A mixed surface poses a chemical problem: nonpolar groups favor burial, while charged and polar groups pay for losing water unless they find new partners. The site here, in the DRBM domain of Psychromonas ingrahamii ribonuclease 3, combines both kinds across its strands, a loop and part of a helix. The binder is a nanobody. All structures and binding changes below are computed, not measured.

Target sequence: DPKTRLQEHLQSRKQPLPIYEVLEIKGEAHNQRFTMSCSIDGLKSVQGQGTSRRKAEQIAANKMLDSLSG

Starting nanobody: QVQLVESGGGSVQAGGSLRLSCAASGSNFSNYAFGWFRQAPGKEREGVAALYSPAGLIYYANSVKGRFTVSLDNAKNTVYLQMNSLKPEDTALYYCAAREGFTIRWTLPEKYDYWGQGTQVTVSA

In silico complex, binder last:
Amino acid sequence: DPKTRLQEHLQSRKQPLPIYEVLEIKGEAHNQRFTMSCSIDGLKSVQGQGTSRRKAEQIAANKMLDSLSG
Amino acid sequence: QVQLVESGGGSVQAGGSLRLSCAASGSNFSNYAFGWFRQAPGKEREGVAALYSPAGLIYYANSVKGRFTVSLDNAKNTVYLQMNSLKPEDTALYYCAAREGFTIRWTLPEKYDYWGQGTQVTVSA
């Protein structure tokens, strides 16, 4: 789970936990697309999109993990 | 066809209170966001408050925090703006706006598809 991995990465370095924020929800009630941001204190935020809040957060967390690794 | 009708505007002395109402009709509003905007003469329309009930998201402009409260009565499809401790600078034409879904850019009028006619609020010193 990318959210868990990101949290563990930051905690091992004694850094603040990531903040997730809903940026947009589009579509009809039964067919929605969520855009979520993931930000870490002082760093540029990343975004993820998915069919649920959780899926969008997972995608955003993965993108943040990728940016931290390289 | 979505319609929004504001009411509850009027004249009040500084320090007073007013409660604005926005009755929504013409759709299922369970996945709608609602916003309150205001426009004073010679100024741009500005966001005052917004609410997206499915996610429990509520936003206020800094100028009204602690004084204004937005709420929704789901049974009546009616959005309220309780305005307390009113100041002369709150004088404006107040609009209700609506959109399906949510946006963090809640202060941008172009993000809302439906608008009411506005209700005038006048606060005298």

Numbering runs sequentially along each chain rather than following an antibody scheme. Every mutation is in the binder, and each variant is compared with the working design, the best so far. That is initially the starting nanobody, which has no reliably modelled position on the target.

## Variant 1

Is predicted binding worse after p.Tyr52Lys in CDR2 and p.Thr103Leu in CDR3?

Result: Yes, it is worse. A ring gives way to a flexible cation and a hydroxyl to hydrocarbon, but neither design docks convincingly, so contacts cannot explain the loss.

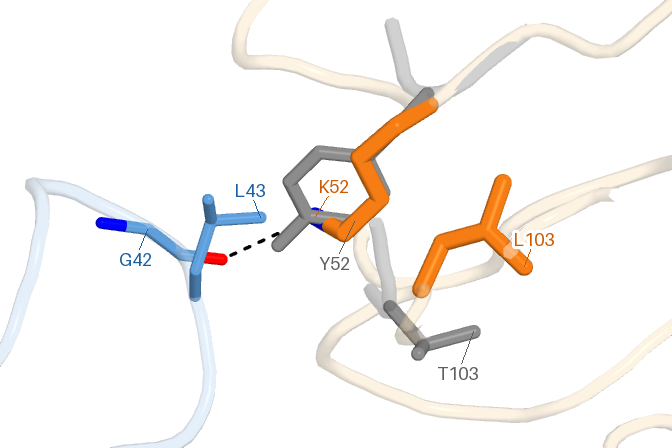
p.Tyr52Lys and p.Thr103Leu with target Gly42 and Leu43, the old binder overlaid on the new pose; old side chains are gray, new ones orange and target residues blue. In every panel, a dashed line is a polar contact in that particular model; the discussion ignores those that don't recur across predictions.

## Variant 2

Does p.Gly101Ser in CDR3 make the binder stick better in the model?

Result: No, predicted binding worsens. Serine restricts a backbone that glycine leaves flexible, but without a dependable pose the cause stays open.

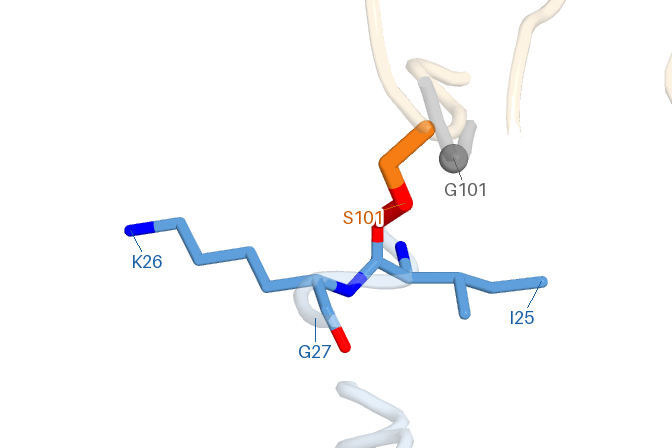
p.Gly101Ser with target Ile25, Lys26 and Gly27.

## Variant 3

Does predicted binding survive p.Ile104Thr in CDR3 intact?

Result: No, it weakens. Threonine keeps the branching but is smaller and more polar. Placement remains too uncertain to identify a lost contact.

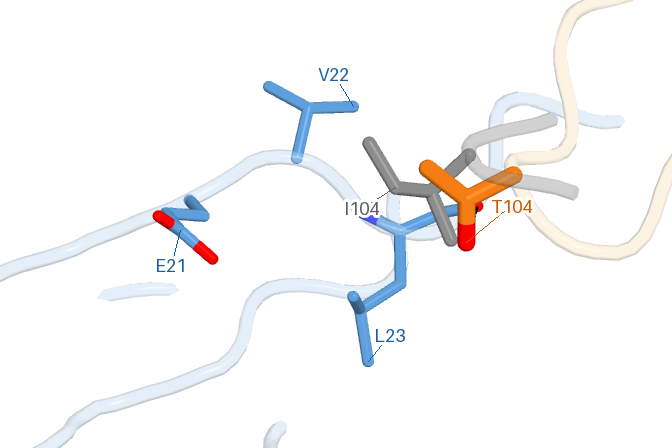
p.Ile104Thr with target Glu21, Val22 and Leu23.

## Variant 4

Is p.Tyr52Ile in CDR2 with p.Arg99His in CDR3 a gain, a loss or neutral?

Result: A predicted loss. The pair removes a phenol ring and most of a positive charge, and there is still no trustworthy interface to interpret.

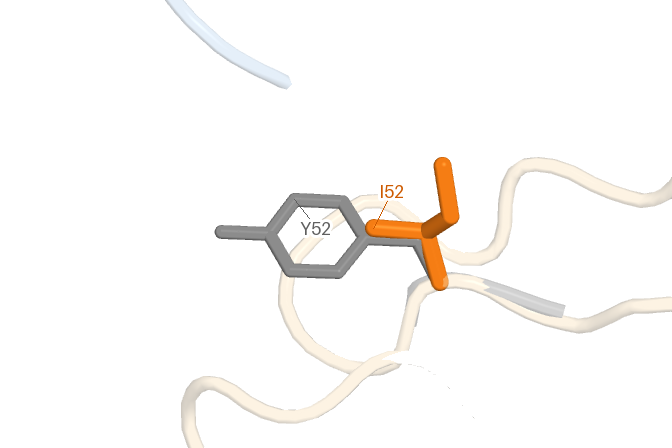
p.Tyr52Ile, the old binder overlaid on the new pose, with no target residue near enough to draw.

## Variant 5

What is the likely effect of p.Gly56Asp in CDR2 with p.Glu100Lys in CDR3?

Result: Likely a gain in binding. A credible interface appears, with binder Lys100 forming a salt bridge to Glu28 in the target's loop, while binder Asp56 has no lasting contact. Turning possible repulsion into attraction is a plausible cause, though the mutations are not separated. Both enter the working design.

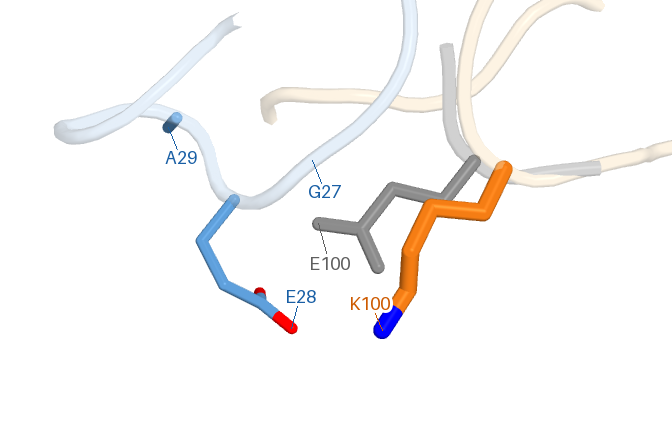
p.Glu100Lys with target Gly27, Glu28 and Ala29.

## Variant 6

Does the binder fare worse after p.Phe29Leu in CDR1?

Result: No, it is predicted to bind better. Neither side chain holds a contact with the target, so the interface does not explain this; an effect on loop shape is possible. Leu29 joins the working design.

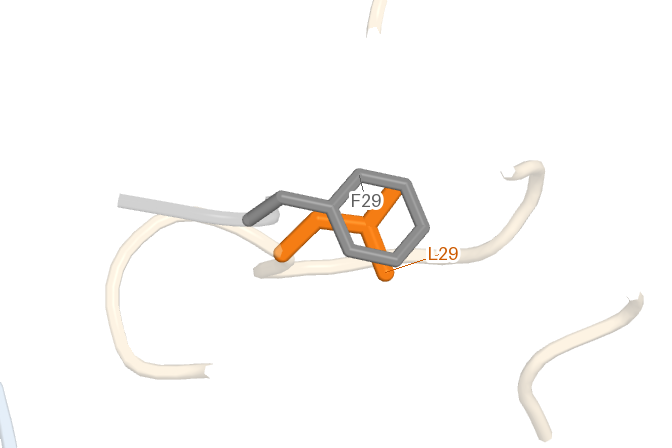
p.Phe29Leu, with no target residue near enough to draw.

## Variant 7

Would p.Tyr52Phe in CDR2 tighten the modelled binding?

Result: No, predicted binding stays roughly where it was. Binder Tyr52 rests against target Ile25 and hydrogen-bonds to target Gln32. Phenylalanine keeps only the packing, suggesting that the hydroxyl adds little. Tyr52 stays.

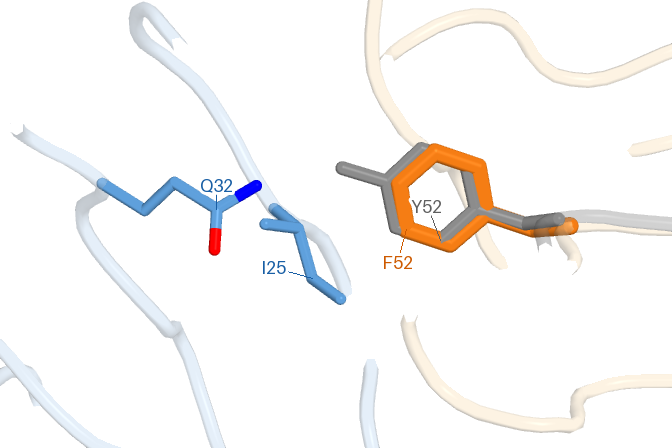
p.Tyr52Phe with target Ile25 and Gln32.

## Variant 8

Does binding come through p.Asn31His in CDR1 and p.Pro54His in CDR2 intact?

Result: No, it is predicted to weaken. Binder Asn31 hydrogen-bonds to the target's Gly27 backbone and Gln32, whereas His31 only leans on target Ala29. Binder His54 reaches Gln32, where proline had no stable contact. That new bond may not repay the loss of the amide's bonds or of proline's rigidity.

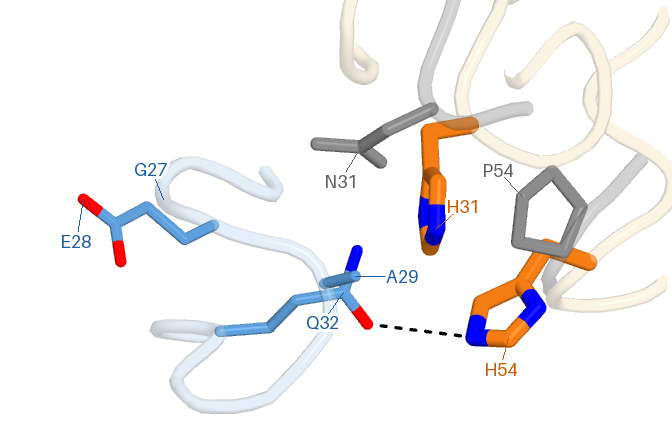
p.Asn31His and p.Pro54His with target Gly27, Glu28, Ala29 and Gln32.

## Variant 9

Should p.Asn28Asp in CDR1 be labelled gain, loss or neutral?

Result: Neutral, by prediction. Binder Asn28 only grazes target Glu28, and aspartate puts a like charge near it. Water may screen the repulsion at this marginal contact. Asn28 stays.

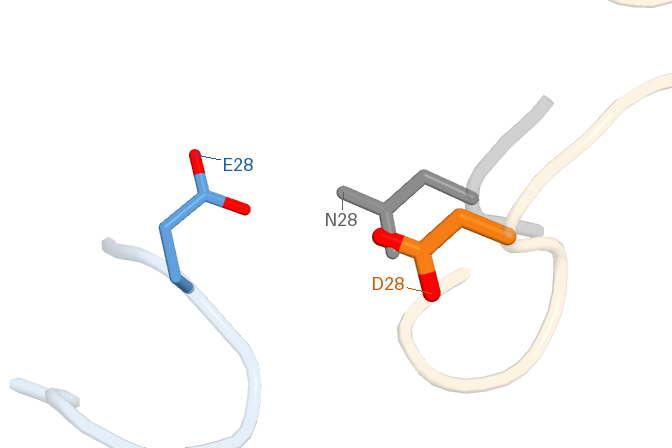
p.Asn28Asp with target Glu28.

## Variant 10

What is likely to follow from p.Tyr52His in CDR2 with p.Gly101Arg in CDR3?

Result: Likely a large loss in binding. The variant no longer docks reliably. In the working design, Tyr52 lies against target Ile25 and bonds to target Gln32, while Gly101 just brushes Ile25. A more polar ring or a bulky cation could each disturb that nonpolar contact.

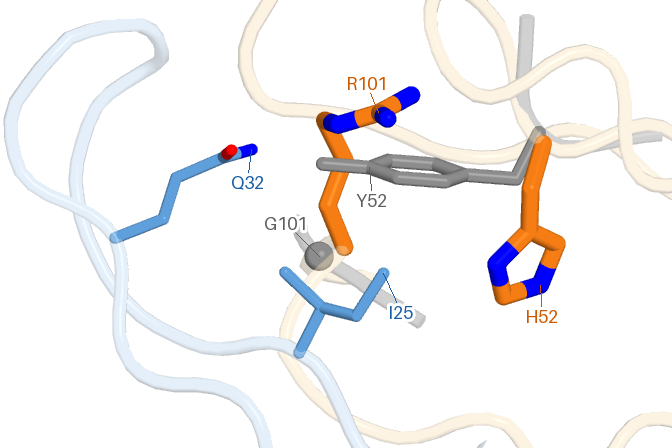
p.Tyr52His and p.Gly101Arg with target Ile25 and Gln32, the variant overlaid on the earlier design's pose.

## Variant 11

Is this a worse binder after p.Lys100Ala and p.Ile104Met, both in CDR3?

Result: Yes, it is predicted to bind far worse. The pose becomes uncertain. Alanine cannot replace the salt bridge to target Glu28. Binder Ile104 had packed against target Glu21 and Leu23, with a backbone hydrogen bond to Leu23, and flexible methionine may hold that arrangement less well. Either mutation could be responsible.

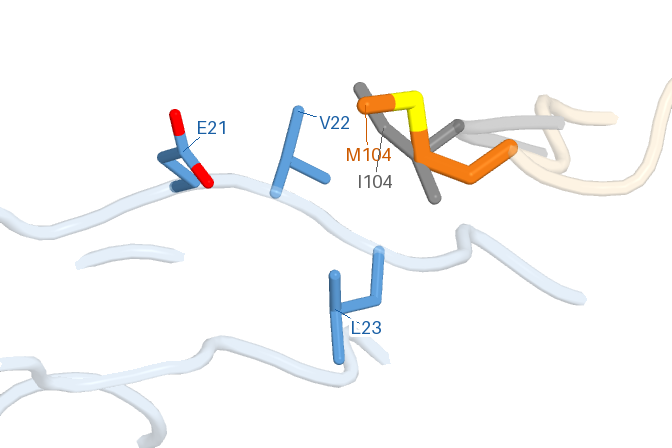
p.Ile104Met with target Glu21, Val22 and Leu23.

## Variant 12

Do p.Ser30Gln in CDR1 and p.Lys100Leu in CDR3 help the binder stick?

Result: No, predicted binding gets worse. Binder position 30 stays free of lasting contacts, while Leu100 merely skims target Gly27 and Glu28. The missing salt bridge is the likelier cause, since hydrocarbon offers a carboxylate no partner.

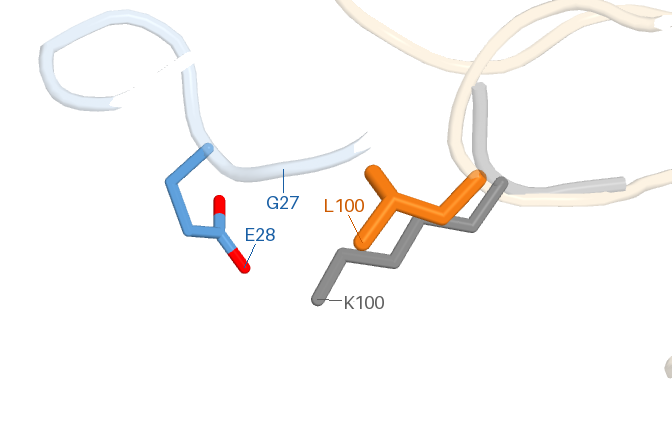
p.Lys100Leu with target Gly27 and Glu28.

## Variant 13

Does binding withstand p.Leu57Phe in CDR2 with p.Phe102Ser in CDR3?

Result: No, it is predicted to weaken greatly. No dependable pose remains. Binder Phe102 had covered target Val22, Leu23 and Ile25 and made a backbone hydrogen bond with Ile25; serine is too small and polar to supply that cover. Binder Leu57 also sat against Val22, so enlarging it may contribute.

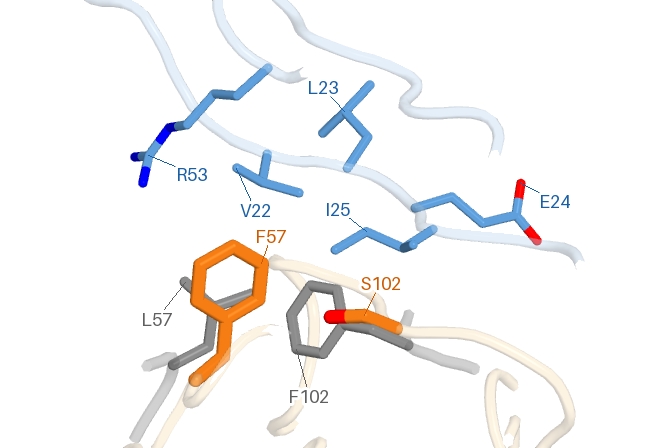
p.Phe102Ser and p.Leu57Phe with target Val22, Leu23, Glu24, Ile25 and Arg53.

## Variant 14

Does p.Ile104Phe in CDR3 count as gain, loss or neutral?

Result: A predicted loss. Phenylalanine keeps the backbone bond and packing with target Leu23 but loses isoleucine's contact with target Glu21. A flat ring seems to fit this strand less well than a compact, branched side chain.

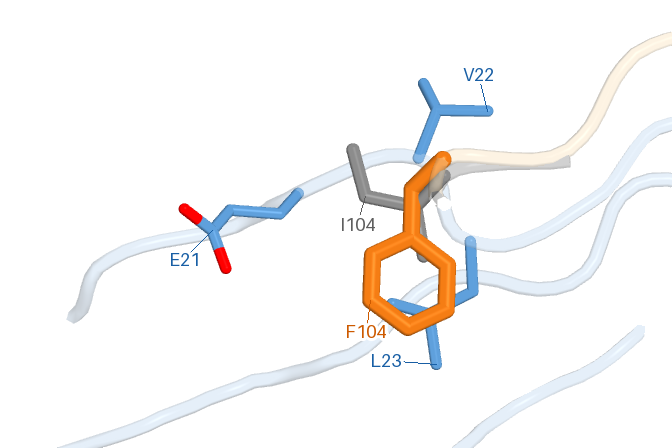
p.Ile104Phe with target Glu21, Val22 and Leu23.

## Variant 15

What is the likely effect of p.Lys100Arg in CDR3?

Result: Likely no real change in binding. Arginine preserves the salt bridge to target Glu28, suggesting that charge matters more here than the shape of the group carrying it. Lys100 stays.

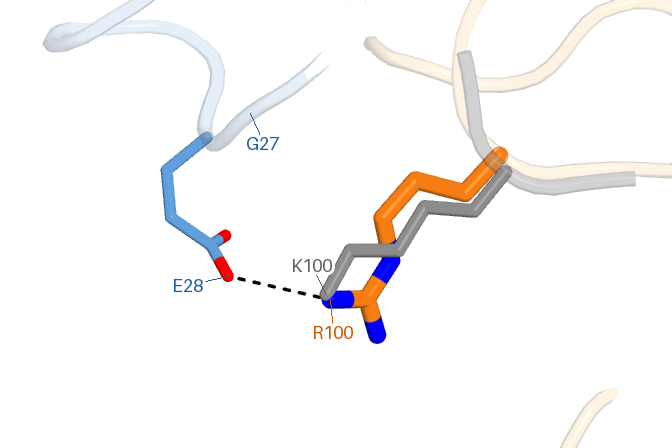
p.Lys100Arg with target Gly27 and Glu28.

## Variant 16

Does p.Ala55Gln in CDR2 leave the binder worse than the working design?

Result: No, it is predicted to bind far better. Binder Ala55 makes a backbone hydrogen bond to Arg53 in the target's helix, whereas Gln55 lies against target Phe34. The longer side chain probably covers aromatic surface beyond alanine's reach, outweighing the lost bond. Gln55 enters the working design.

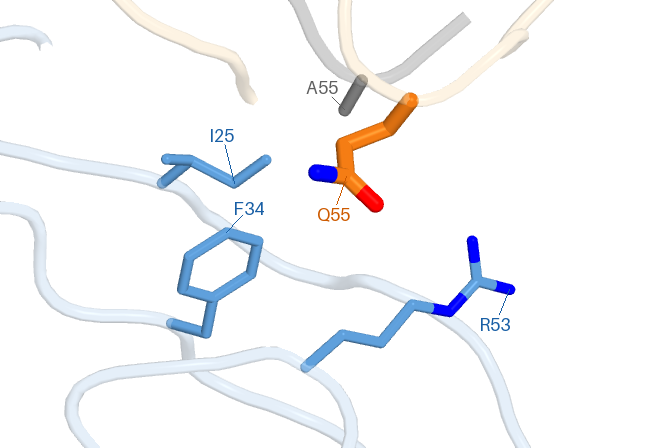
p.Ala55Gln with target Ile25, Phe34 and Arg53.

## Variant 17

Is binding improved by p.Leu57Phe in CDR2 with p.Gly101Phe in CDR3?

Result: No, predicted binding becomes far worse. Binder Phe57 still meets target Val22, and Phe101 presses on target Lys26 and Gly27, where glycine only brushed Ile25. Binder Asn31 loses target Gly27, Ala29 and Gln32 and bonds to Glu28 instead, while binder Gln55 picks up target Ile25 and Arg53. The added bulk seems to shift the interface, though neither ring is tested alone.

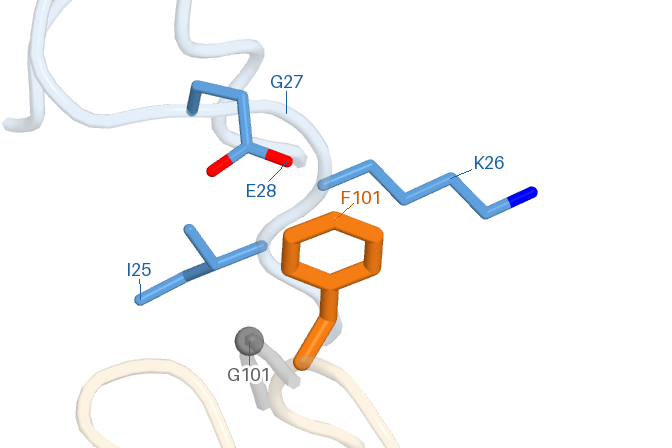
p.Gly101Phe with target Ile25, Lys26, Gly27 and Glu28.

## Variant 18

Does binding survive p.Leu57Glu in CDR2 intact?

Result: No, it weakens sharply in the model. Glutamate keeps leucine's contact with target Val22 and adds a salt bridge to target Arg53. Binder Gln55 also gains a hydrogen bond to Arg53, and binder Phe102 a contact with target Glu24. Stripping water from a carboxylate beside nonpolar valine may cost more than these additions return.

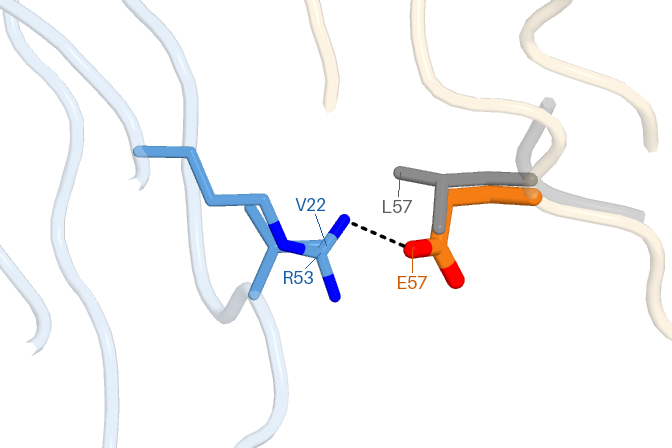
p.Leu57Glu with target Val22 and Arg53.

## Variant 19

Are p.Thr103Ala and p.Ile104Leu, both in CDR3, together a gain, a loss or neutral?

Result: A large predicted loss. Binder position 103 still lightly touches target Leu23 and Glu24, and Leu104 retains isoleucine's contacts, but binder Phe102 no longer packs against Leu23. Both mutations remove branching next to the backbone, which favors extended strands, so the segment may sit less well. Their shares are unknown.

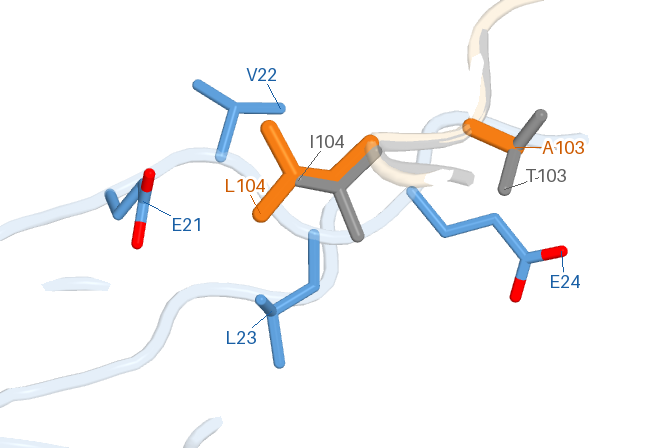
p.Ile104Leu and p.Thr103Ala with target Glu21, Val22, Leu23 and Glu24.

## What this target wants

The best design is variant 16, carrying p.Phe29Leu, p.Ala55Gln, p.Gly56Asp and p.Glu100Lys. It has a confidently modelled interface and is predicted to bind far better than the starting nanobody.

Final sequence: QVQLVESGGGSVQAGGSLRLSCAASGSNLSNYAFGWFRQAPGKEREGVAALYSPQDLIYYANSVKGRFTVSLDNAKNTVYLQMNSLKPEDTALYYCAARKGFTIRWTLPEKYDYWGQGTQVTVSA

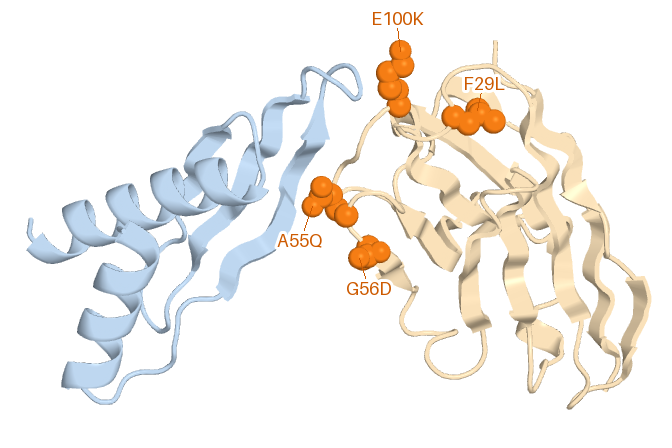
The final complex, with the target pale blue, the binder pale orange and side chains that differ from the start as orange spheres.

The predictions favor a CDR3 that pairs its backbone with the target's strand at Leu23 and Ile25. Binder Phe102 supplies a large nonpolar ring over target Val22, Leu23 and Ile25, and binder Ile104 a branched side chain against target Glu21 and Leu23. Binder position 100 suits a cation, lysine or arginine, facing target Glu28.

Around this core, they favor tyrosine or phenylalanine at binder position 52 against target Ile25, glutamine at 55 against target Phe34, and leucine at 57 against target Val22. The small amide of binder Asn31 serves the target's Gly27 backbone and Gln32. Binder Leu29 helps without a lasting contact.

The predictions argue against an acid at binder position 57, even one that gains a salt bridge, and against a ring at 104. With less certainty, because the evidence comes mostly from paired mutations, they also discourage replacing Gly101, shrinking Phe102, removing the charge at 100 or losing the branching at 103 and 104.